A helical minibinder on a nucleoside diphosphate kinase regulator

The binder covered a patch of β-strands and adjoining loops on the nucleoside diphosphate kinase regulator from Pyxidicoccus, a surface where nonpolar side chains lay among charged ones. The 72-residue minibinder faced this patch with its first and third helices.

Target sequence: MHTPHTVAVTEFDLERLQRVLDLHGDTSHPESVEALEWKLSKALVTHPEAAPASLVTMNSTVLFEDEGKGEFQQVTLSYPKDAQGAPGRVSVLAPVGVALLGLSAGQRVELEVPGGRKRRLRVVAVPYQPEAAGHFHL

Starting binder sequence: QERRELLEAAQELFTAFIDAVQNRNSGDFYGFADRHGGDFSRLAARMSREEIREAVEAFAALLQLLQELARQ

At the outset, the binder's first helix lay against target Leu63, Gln74 and Pro127. Its third helix ran from target Glu65, Phe72 and Arg122 to the loop bearing Ala51 and Ala53. Each candidate was made by mutating the running best and was compared with it. All structures and binding changes described here came from a model's assessment of each interface, not from measurement.

1. R49E left predicted binding about the same. In the binder's third helix, Arg49 had hydrogen-bonded to the backbone of target Lys69, whereas the shorter, acidic glutamate made no lasting contact. That bond apparently contributed little, and the starting design remained the running best.

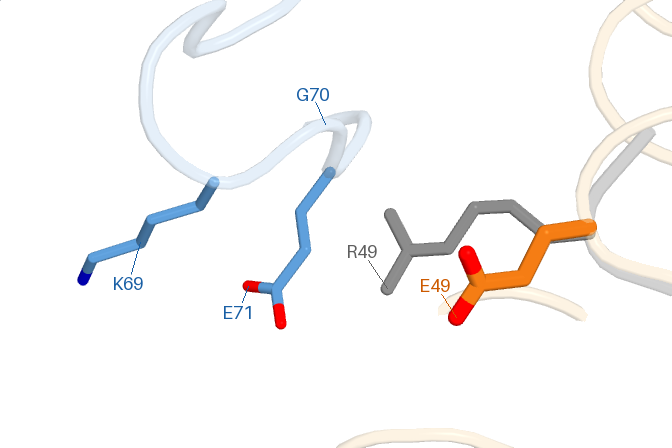
R49E near target Lys69, Gly70 and Glu71, with the old side chain in gray, the new one in orange and target residues in blue. These views use one predicted model apiece and draw its polar contacts as dashes; only those that persist from model to model count as bonds in the text.

2. Q11W+R71L underperformed in silico and was dropped. Binder Gln11, in the first helix, had touched target Pro127 and Tyr128 and bonded to the proline's backbone. Binder Arg71, at the end of the third helix, had bonded to the backbone of target Ala51 and Glu131. The candidate could not be placed reliably on the target, so its contacts and each mutation's share of the loss were unknown.

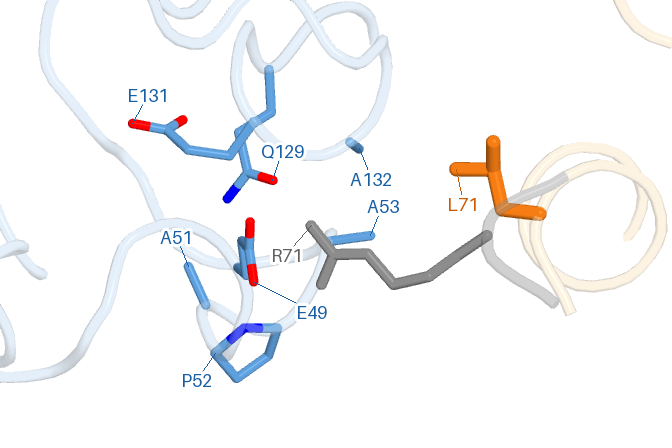
R71L beside target Glu49, Ala51, Ala53 and Glu131.

3. With N25Q+Y30P, predicted affinity increased. Asn25 in the binder's first helix had made no persistent contact, but glutamine, one methylene longer, rested against target Glu71 and hydrogen-bonded to the backbone of Phe72. Binder position 30, in a loop, stayed clear of the target before and after. The extra reach was a plausible cause, although the mutations were not tested separately. Both entered the running best.

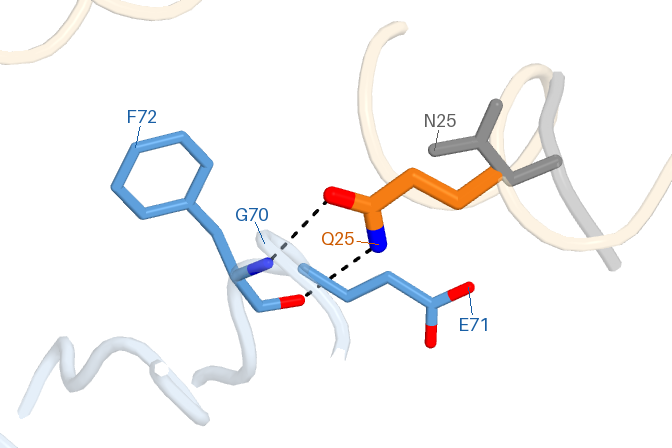
N25Q beside target Gly70, Glu71 and Phe72.

4. Q25Y made no appreciable difference to the modelled interaction. The tyrosine still lay against target Glu71 but lacked the bond to the Phe72 backbone. Meanwhile, binder Thr15 gained a hydrogen bond to target Gln74, and binder Arg49 a salt bridge with Glu71, which may have offset the loss. Gln25 was retained.

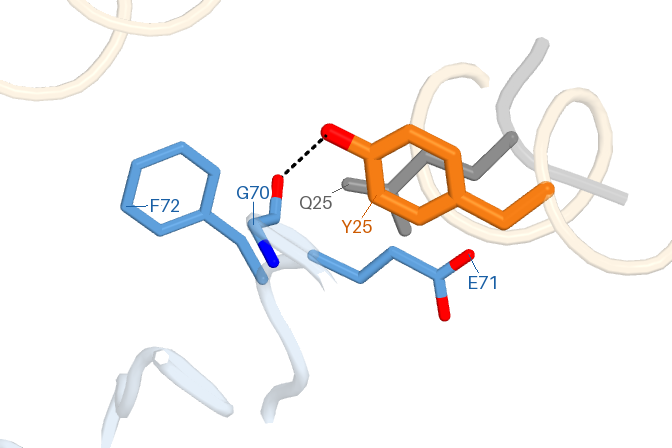
Q25Y next to target Gly70, Glu71 and Phe72.

5. E57Y outperformed the running best in silico. Glu57, in the binder's third helix, had formed a salt bridge with target Arg122. Tyrosine instead hydrogen-bonded to target Glu65 and Arg122 while lying against Phe72, Arg122 and Val124. A ring tipped with a hydroxyl probably suited this mixed site because it could cover nonpolar surface and still engage the charged groups. The mutation was carried forward.

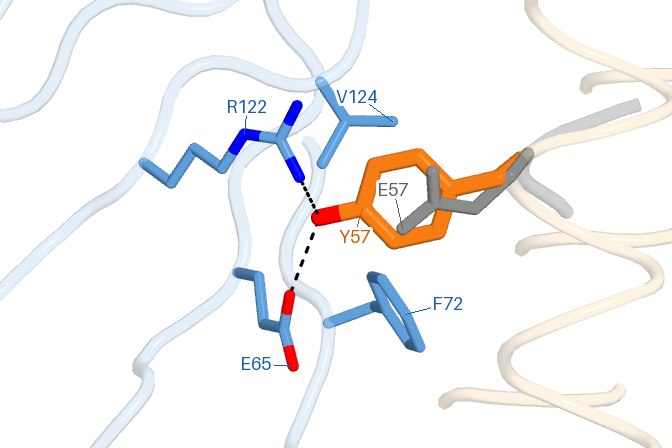
E57Y among target Glu65, Phe72, Arg122 and Val124.

6. After Q22L, predicted affinity was essentially unchanged. Gln22, in the binder's first helix, had only grazed target Phe72, Gln73 and Gln74, while leucine settled against the Phe72 ring. Binder Arg49, Ala60 and Gln64 gained contacts with target Gly70, Val124 and Ser54, respectively, but binder Ile18 lost touch with Gln74. The exchange brought no net benefit and was not adopted.

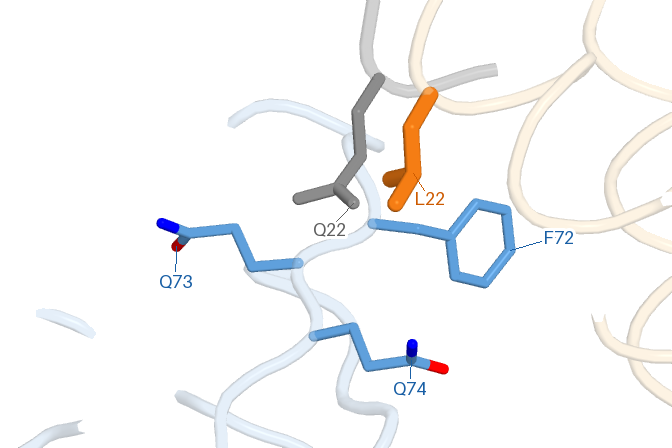
Q22L alongside target Phe72, Gln73 and Gln74.

7. Y57K made predicted binding much weaker. The binder's tyrosine had engaged target Glu65, Phe72, Arg122 and Val124, and lysine held on to none of them. A flexible chain probably could not replace the ring's broad face, and repulsion from Arg122 may have outweighed any attraction to Glu65. Tyr57 stayed.

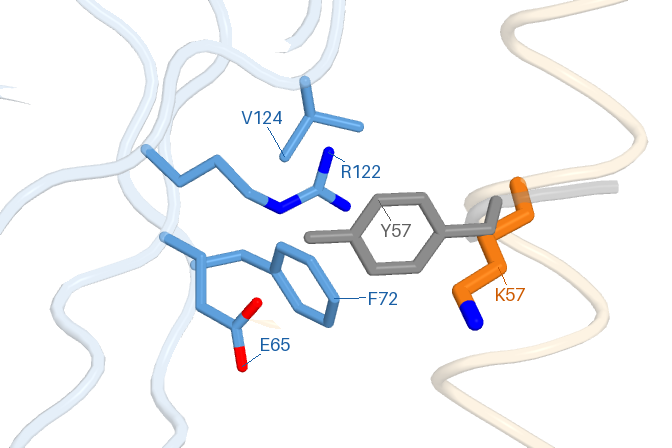
Y57K among target Glu65, Phe72, Arg122 and Val124.

8. R71Q was neither favored nor disfavored by the calculation. Binder Arg71 had hydrogen-bonded to the backbone of target Ala51, whereas glutamine merely brushed Ala51 and Ala53. Like the bond from binder Arg49, this peripheral link seemed dispensable. The running best was unchanged.

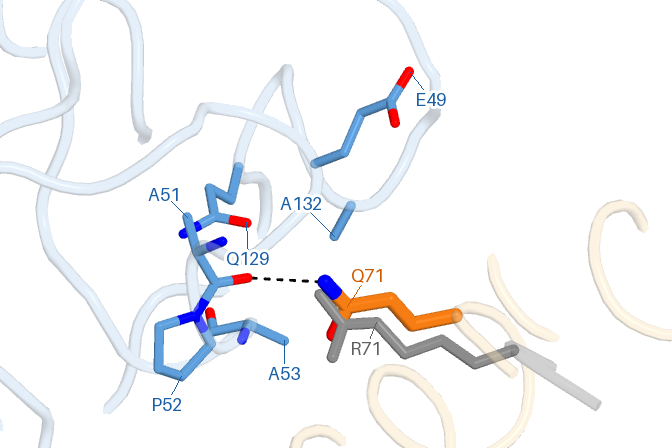
R71Q near target Glu49, Ala51 and Ala53.

9. V56W+Q64F was strongly disfavored by the calculation and was discarded. In the binder's third helix, Val56 had sat against target Phe72, while Gln64 had no regular partner. No dependable binding arrangement emerged for the candidate. Tryptophan may have been too large for the space that valine filled, but the phenylalanine could also have contributed.

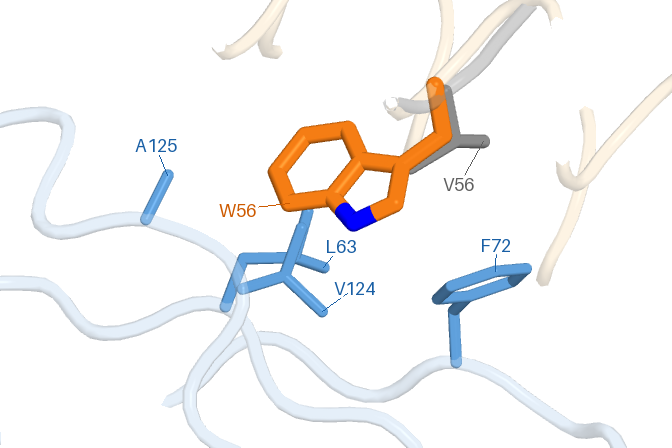
V56W, with the variant laid onto the earlier design's pose, near target Leu63, Phe72, Val124 and Ala125.

10. With Q22L+A44V, the modelled interaction became stronger. Binder Leu22 again met target Phe72, while position 44, in the second helix, had no stable target contact as either residue. Binder Phe14, Arg53 and Ala60 gained packing against target Ala125, Glu65 and Val124, respectively, and binder Ile18 lost Gln74. Since Q22L alone had been neutral on the same background, Val44 evidently mattered, by itself or together with Leu22. It may have adjusted how the helices sat, though no direct contact explained its effect. Both mutations were kept.

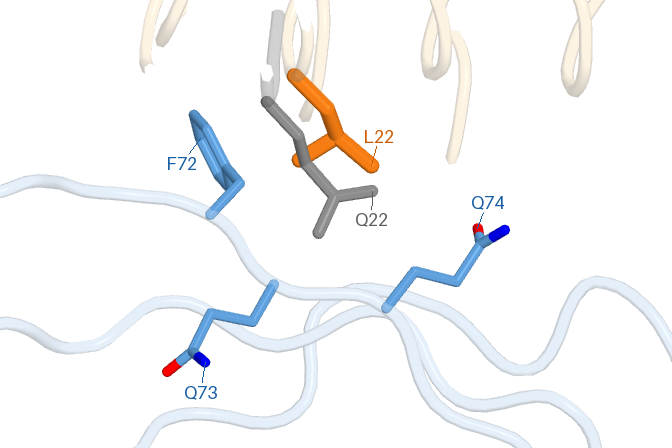
Q22L facing target Phe72, Gln73 and Gln74.

11. Q25Y, made on this new running best, decreased predicted affinity. Tyrosine preserved the contacts with target Glu71 and Phe72 but again lacked the backbone hydrogen bond. This time no new contacts appeared, and binder Arg49 lost its bond to target Lys69. The lack of compensation may explain why a previously neutral mutation now carried a cost. Gln25 remained.

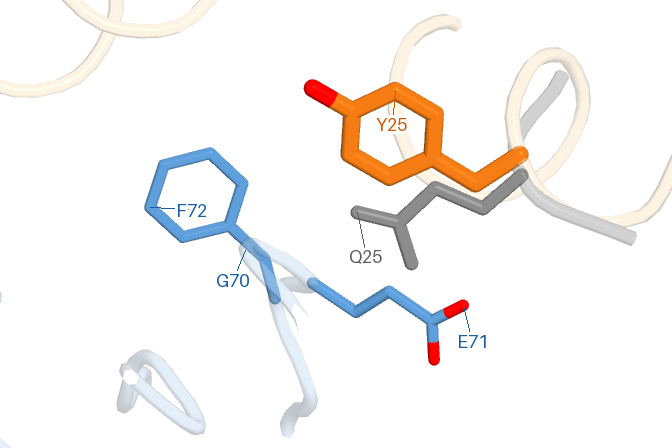
Q25Y beside target Gly70, Glu71 and Phe72.

12. For L22Q+Q67R, predicted binding was weaker. In the binder's third helix, Arg67 did what Gln67 had done, touching target Ala53 and bonding to the Val126 backbone. Binder Gln22, however, only skimmed Phe72 and its neighbors. Binder Ile18 regained target Gln74, but the packing acquired by Phe14, Arg53 and Ala60 in candidate 10 disappeared. This reversal suggested a role for Leu22, without excluding a cost from Arg67. Neither mutation was kept.

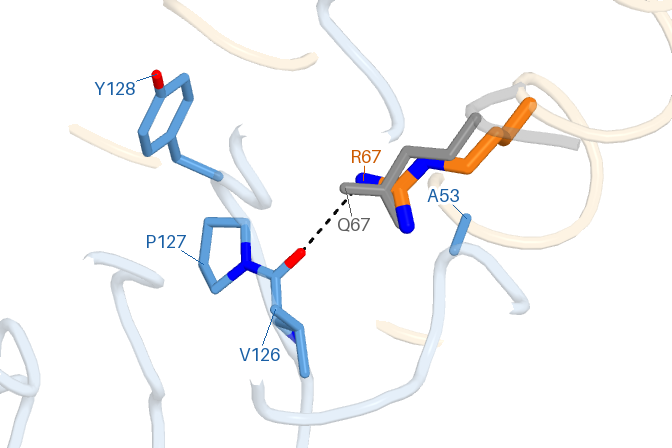
Q67R near target Ala53, Val126, Pro127 and Tyr128.

13. I18Q sharply decreased predicted affinity. Ile18, in the binder's first helix, had rested on target Leu63. Glutamine kept that contact and added a hydrogen bond to target Gln74, while binder Arg49 lost its bond to Lys69. The contacts alone did not explain so large a drop. Shielding a polar amide from water beside a leucine may have cost more than the new bond returned. Ile18 was retained.

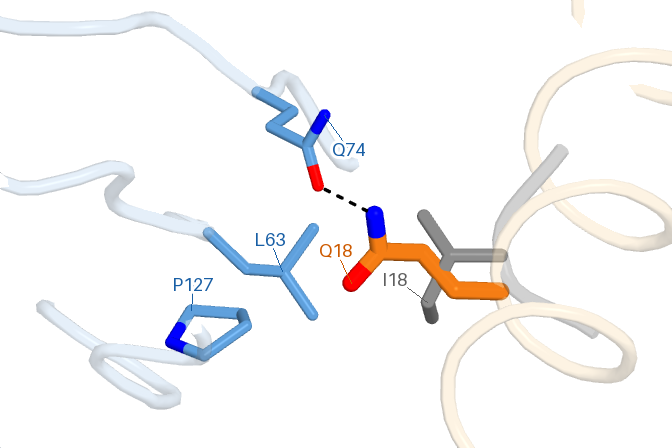
I18Q beside target Leu63, Gln74 and Pro127.

14. D39F+R49K performed about as well as the running best in silico. Position 39, in the binder's second helix, stayed out of the interface. Binder Lys49 kept the backbone bond to target Lys69 but not the one Arg49 had also been making to Gly70, and binder Glu68 gained a bond to the backbone of target Ala53. Position 49 again appeared tolerant, and the pair was not adopted.

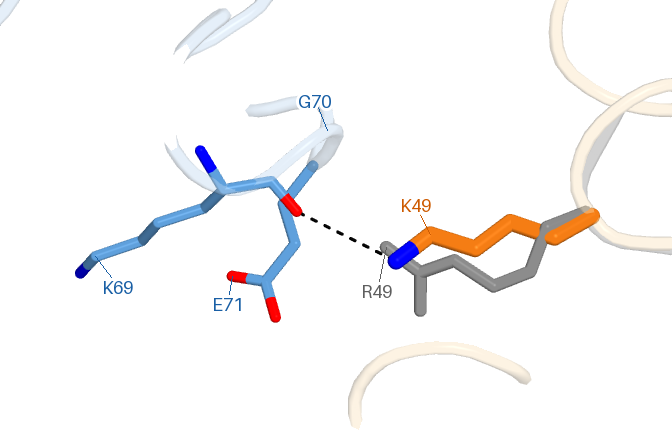
R49K near target Lys69, Gly70 and Glu71.

15. Q25M weakened the modelled interaction. Binder Gln25 had lain against target Glu71 and Phe72 and bonded to the latter's backbone, but methionine formed no lasting contact. It offered similar length without an amide, which suggested that reach alone was insufficient. The running best kept glutamine.

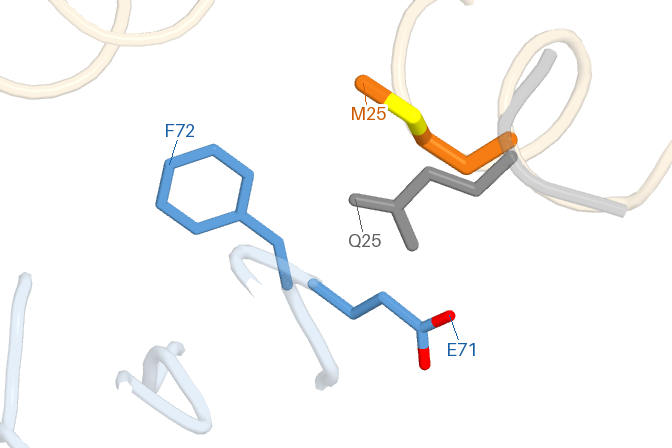
Q25M next to target Glu71 and Phe72.

16. F14N+Q67S was disfavored by the calculation and was set aside. Phe14, in the binder's first helix, had covered target Leu63, Ala125 and Pro127, while binder Gln67 had engaged Ala53 and the Val126 backbone. Neither smaller replacement maintained contact. Both probably fell short of their partners, but the cost could not be divided between them.

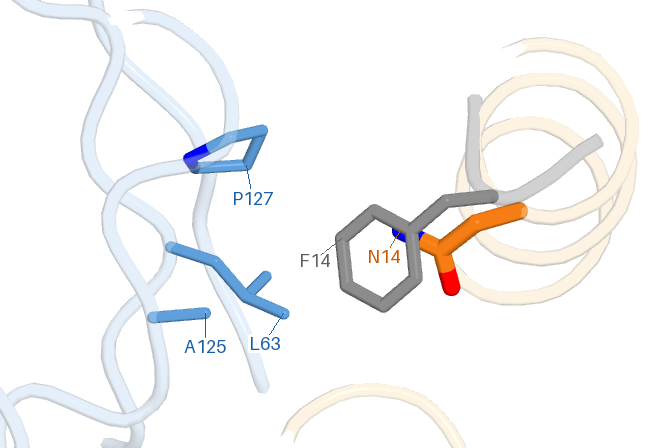
F14N facing target Leu63, Ala125 and Pro127.

17. Q25E underperformed in silico. Glutamate made only glancing contact with target Glu71 and Phe72, the bond to the Phe72 backbone vanished, and binder Arg49 lost its bond to Lys69. Although shaped like glutamine, charged glutamate cannot donate a hydrogen bond, and Glu71 may have repelled it. Gln25 stayed in place.

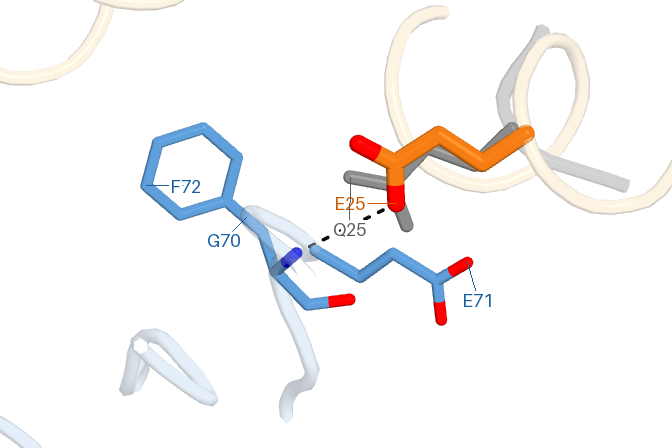
Q25E beside target Gly70, Glu71 and Phe72.

18. Q11L made predicted binding stronger. Binder Gln11 had hydrogen-bonded to the backbone of target Pro127, whereas leucine lay against the proline itself. A moderately sized hydrocarbon side chain plausibly gained more by covering the nonpolar ring than the amide had gained from a bond that water could also supply. This candidate became the running best.

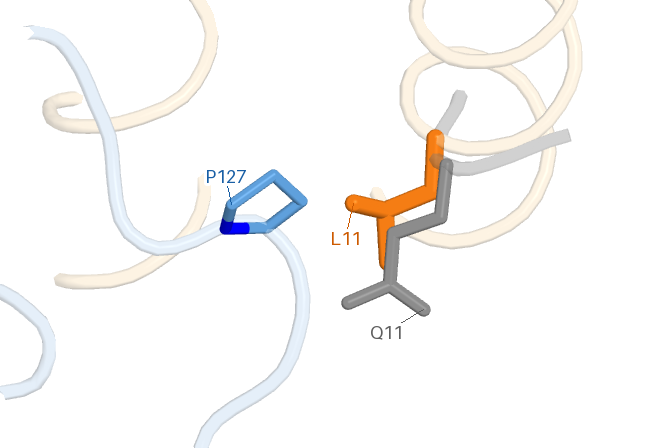
Q11L next to target Pro127.

19. With L22T+Q64Y, predicted affinity decreased. Binder Thr22 scarcely reached target Phe72, and Tyr64 lost the faint contact that binder Gln64 had made with target Ser54 and Ala105. Packing also lapsed between binder Phe14 and target Ala125, Tyr57 and Glu65, and Gln67 and Ala53. The pattern suggested a looser fit along both helices, attributable to either mutation or both. The pair was rejected.

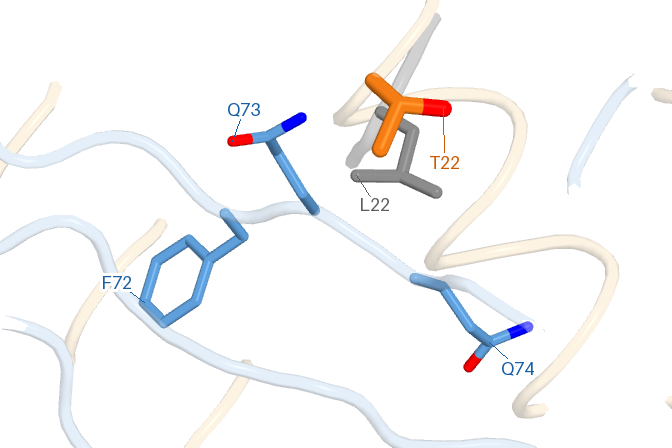
L22T alongside target Phe72, Gln73 and Gln74.

The best design overall was candidate 18, which carried Q11L+Q22L+N25Q+Y30P+A44V+E57Y. Its predicted binding was much stronger than that of the starting design, and its interface was modelled with confidence.

Final binder sequence: QERRELLEAALELFTAFIDAVLNRQSGDFPGFADRHGGDFSRLVARMSREEIREAVYAFAALLQLLQELARQ

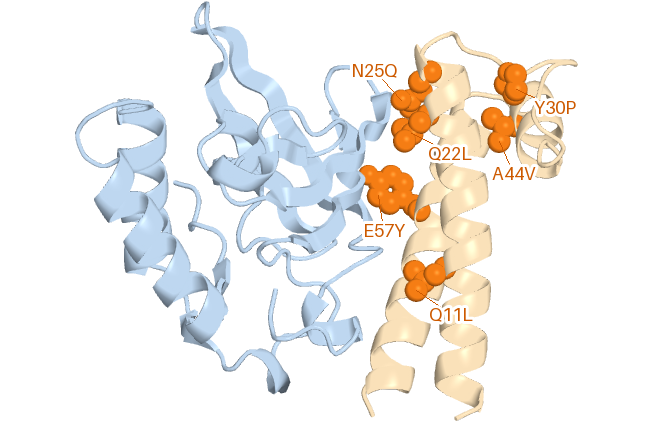
The final complex, with the target in pale blue, the binder in pale orange and the side chains that differ from the start as orange spheres.

The predictions favored a binder that covered the target's nonpolar side chains and placed polar groups selectively around them. Binder Leu11, Phe14 and Ile18 formed a hydrophobic face over target Pro127, Ala125 and Leu63, while binder Leu22, Val56 and Ala60 met target Phe72 and Val124. Leu22 was favored only in company with Val44, which lay outside the interface. Tyrosine was preferred at binder position 57, where ring and hydroxyl served the mixed site around target Glu65 and Arg122. Glutamine was preferred at 25, where its amide reached the target's Phe72 backbone. Binder Arg53, paired with target Glu65, and Gln67, bonded to the Val126 backbone, also persisted but were never mutated alone. Binder positions 49 and 71 tolerated the polar replacements tried.

The calculations argued against glutamine at binder position 18, lysine at 57, and methionine, glutamate or tyrosine at 25. On the less certain evidence of paired mutations, they also discouraged shrinking 14 and 67, making 22 polar, or placing bulky aromatics at 11, 56 and 64.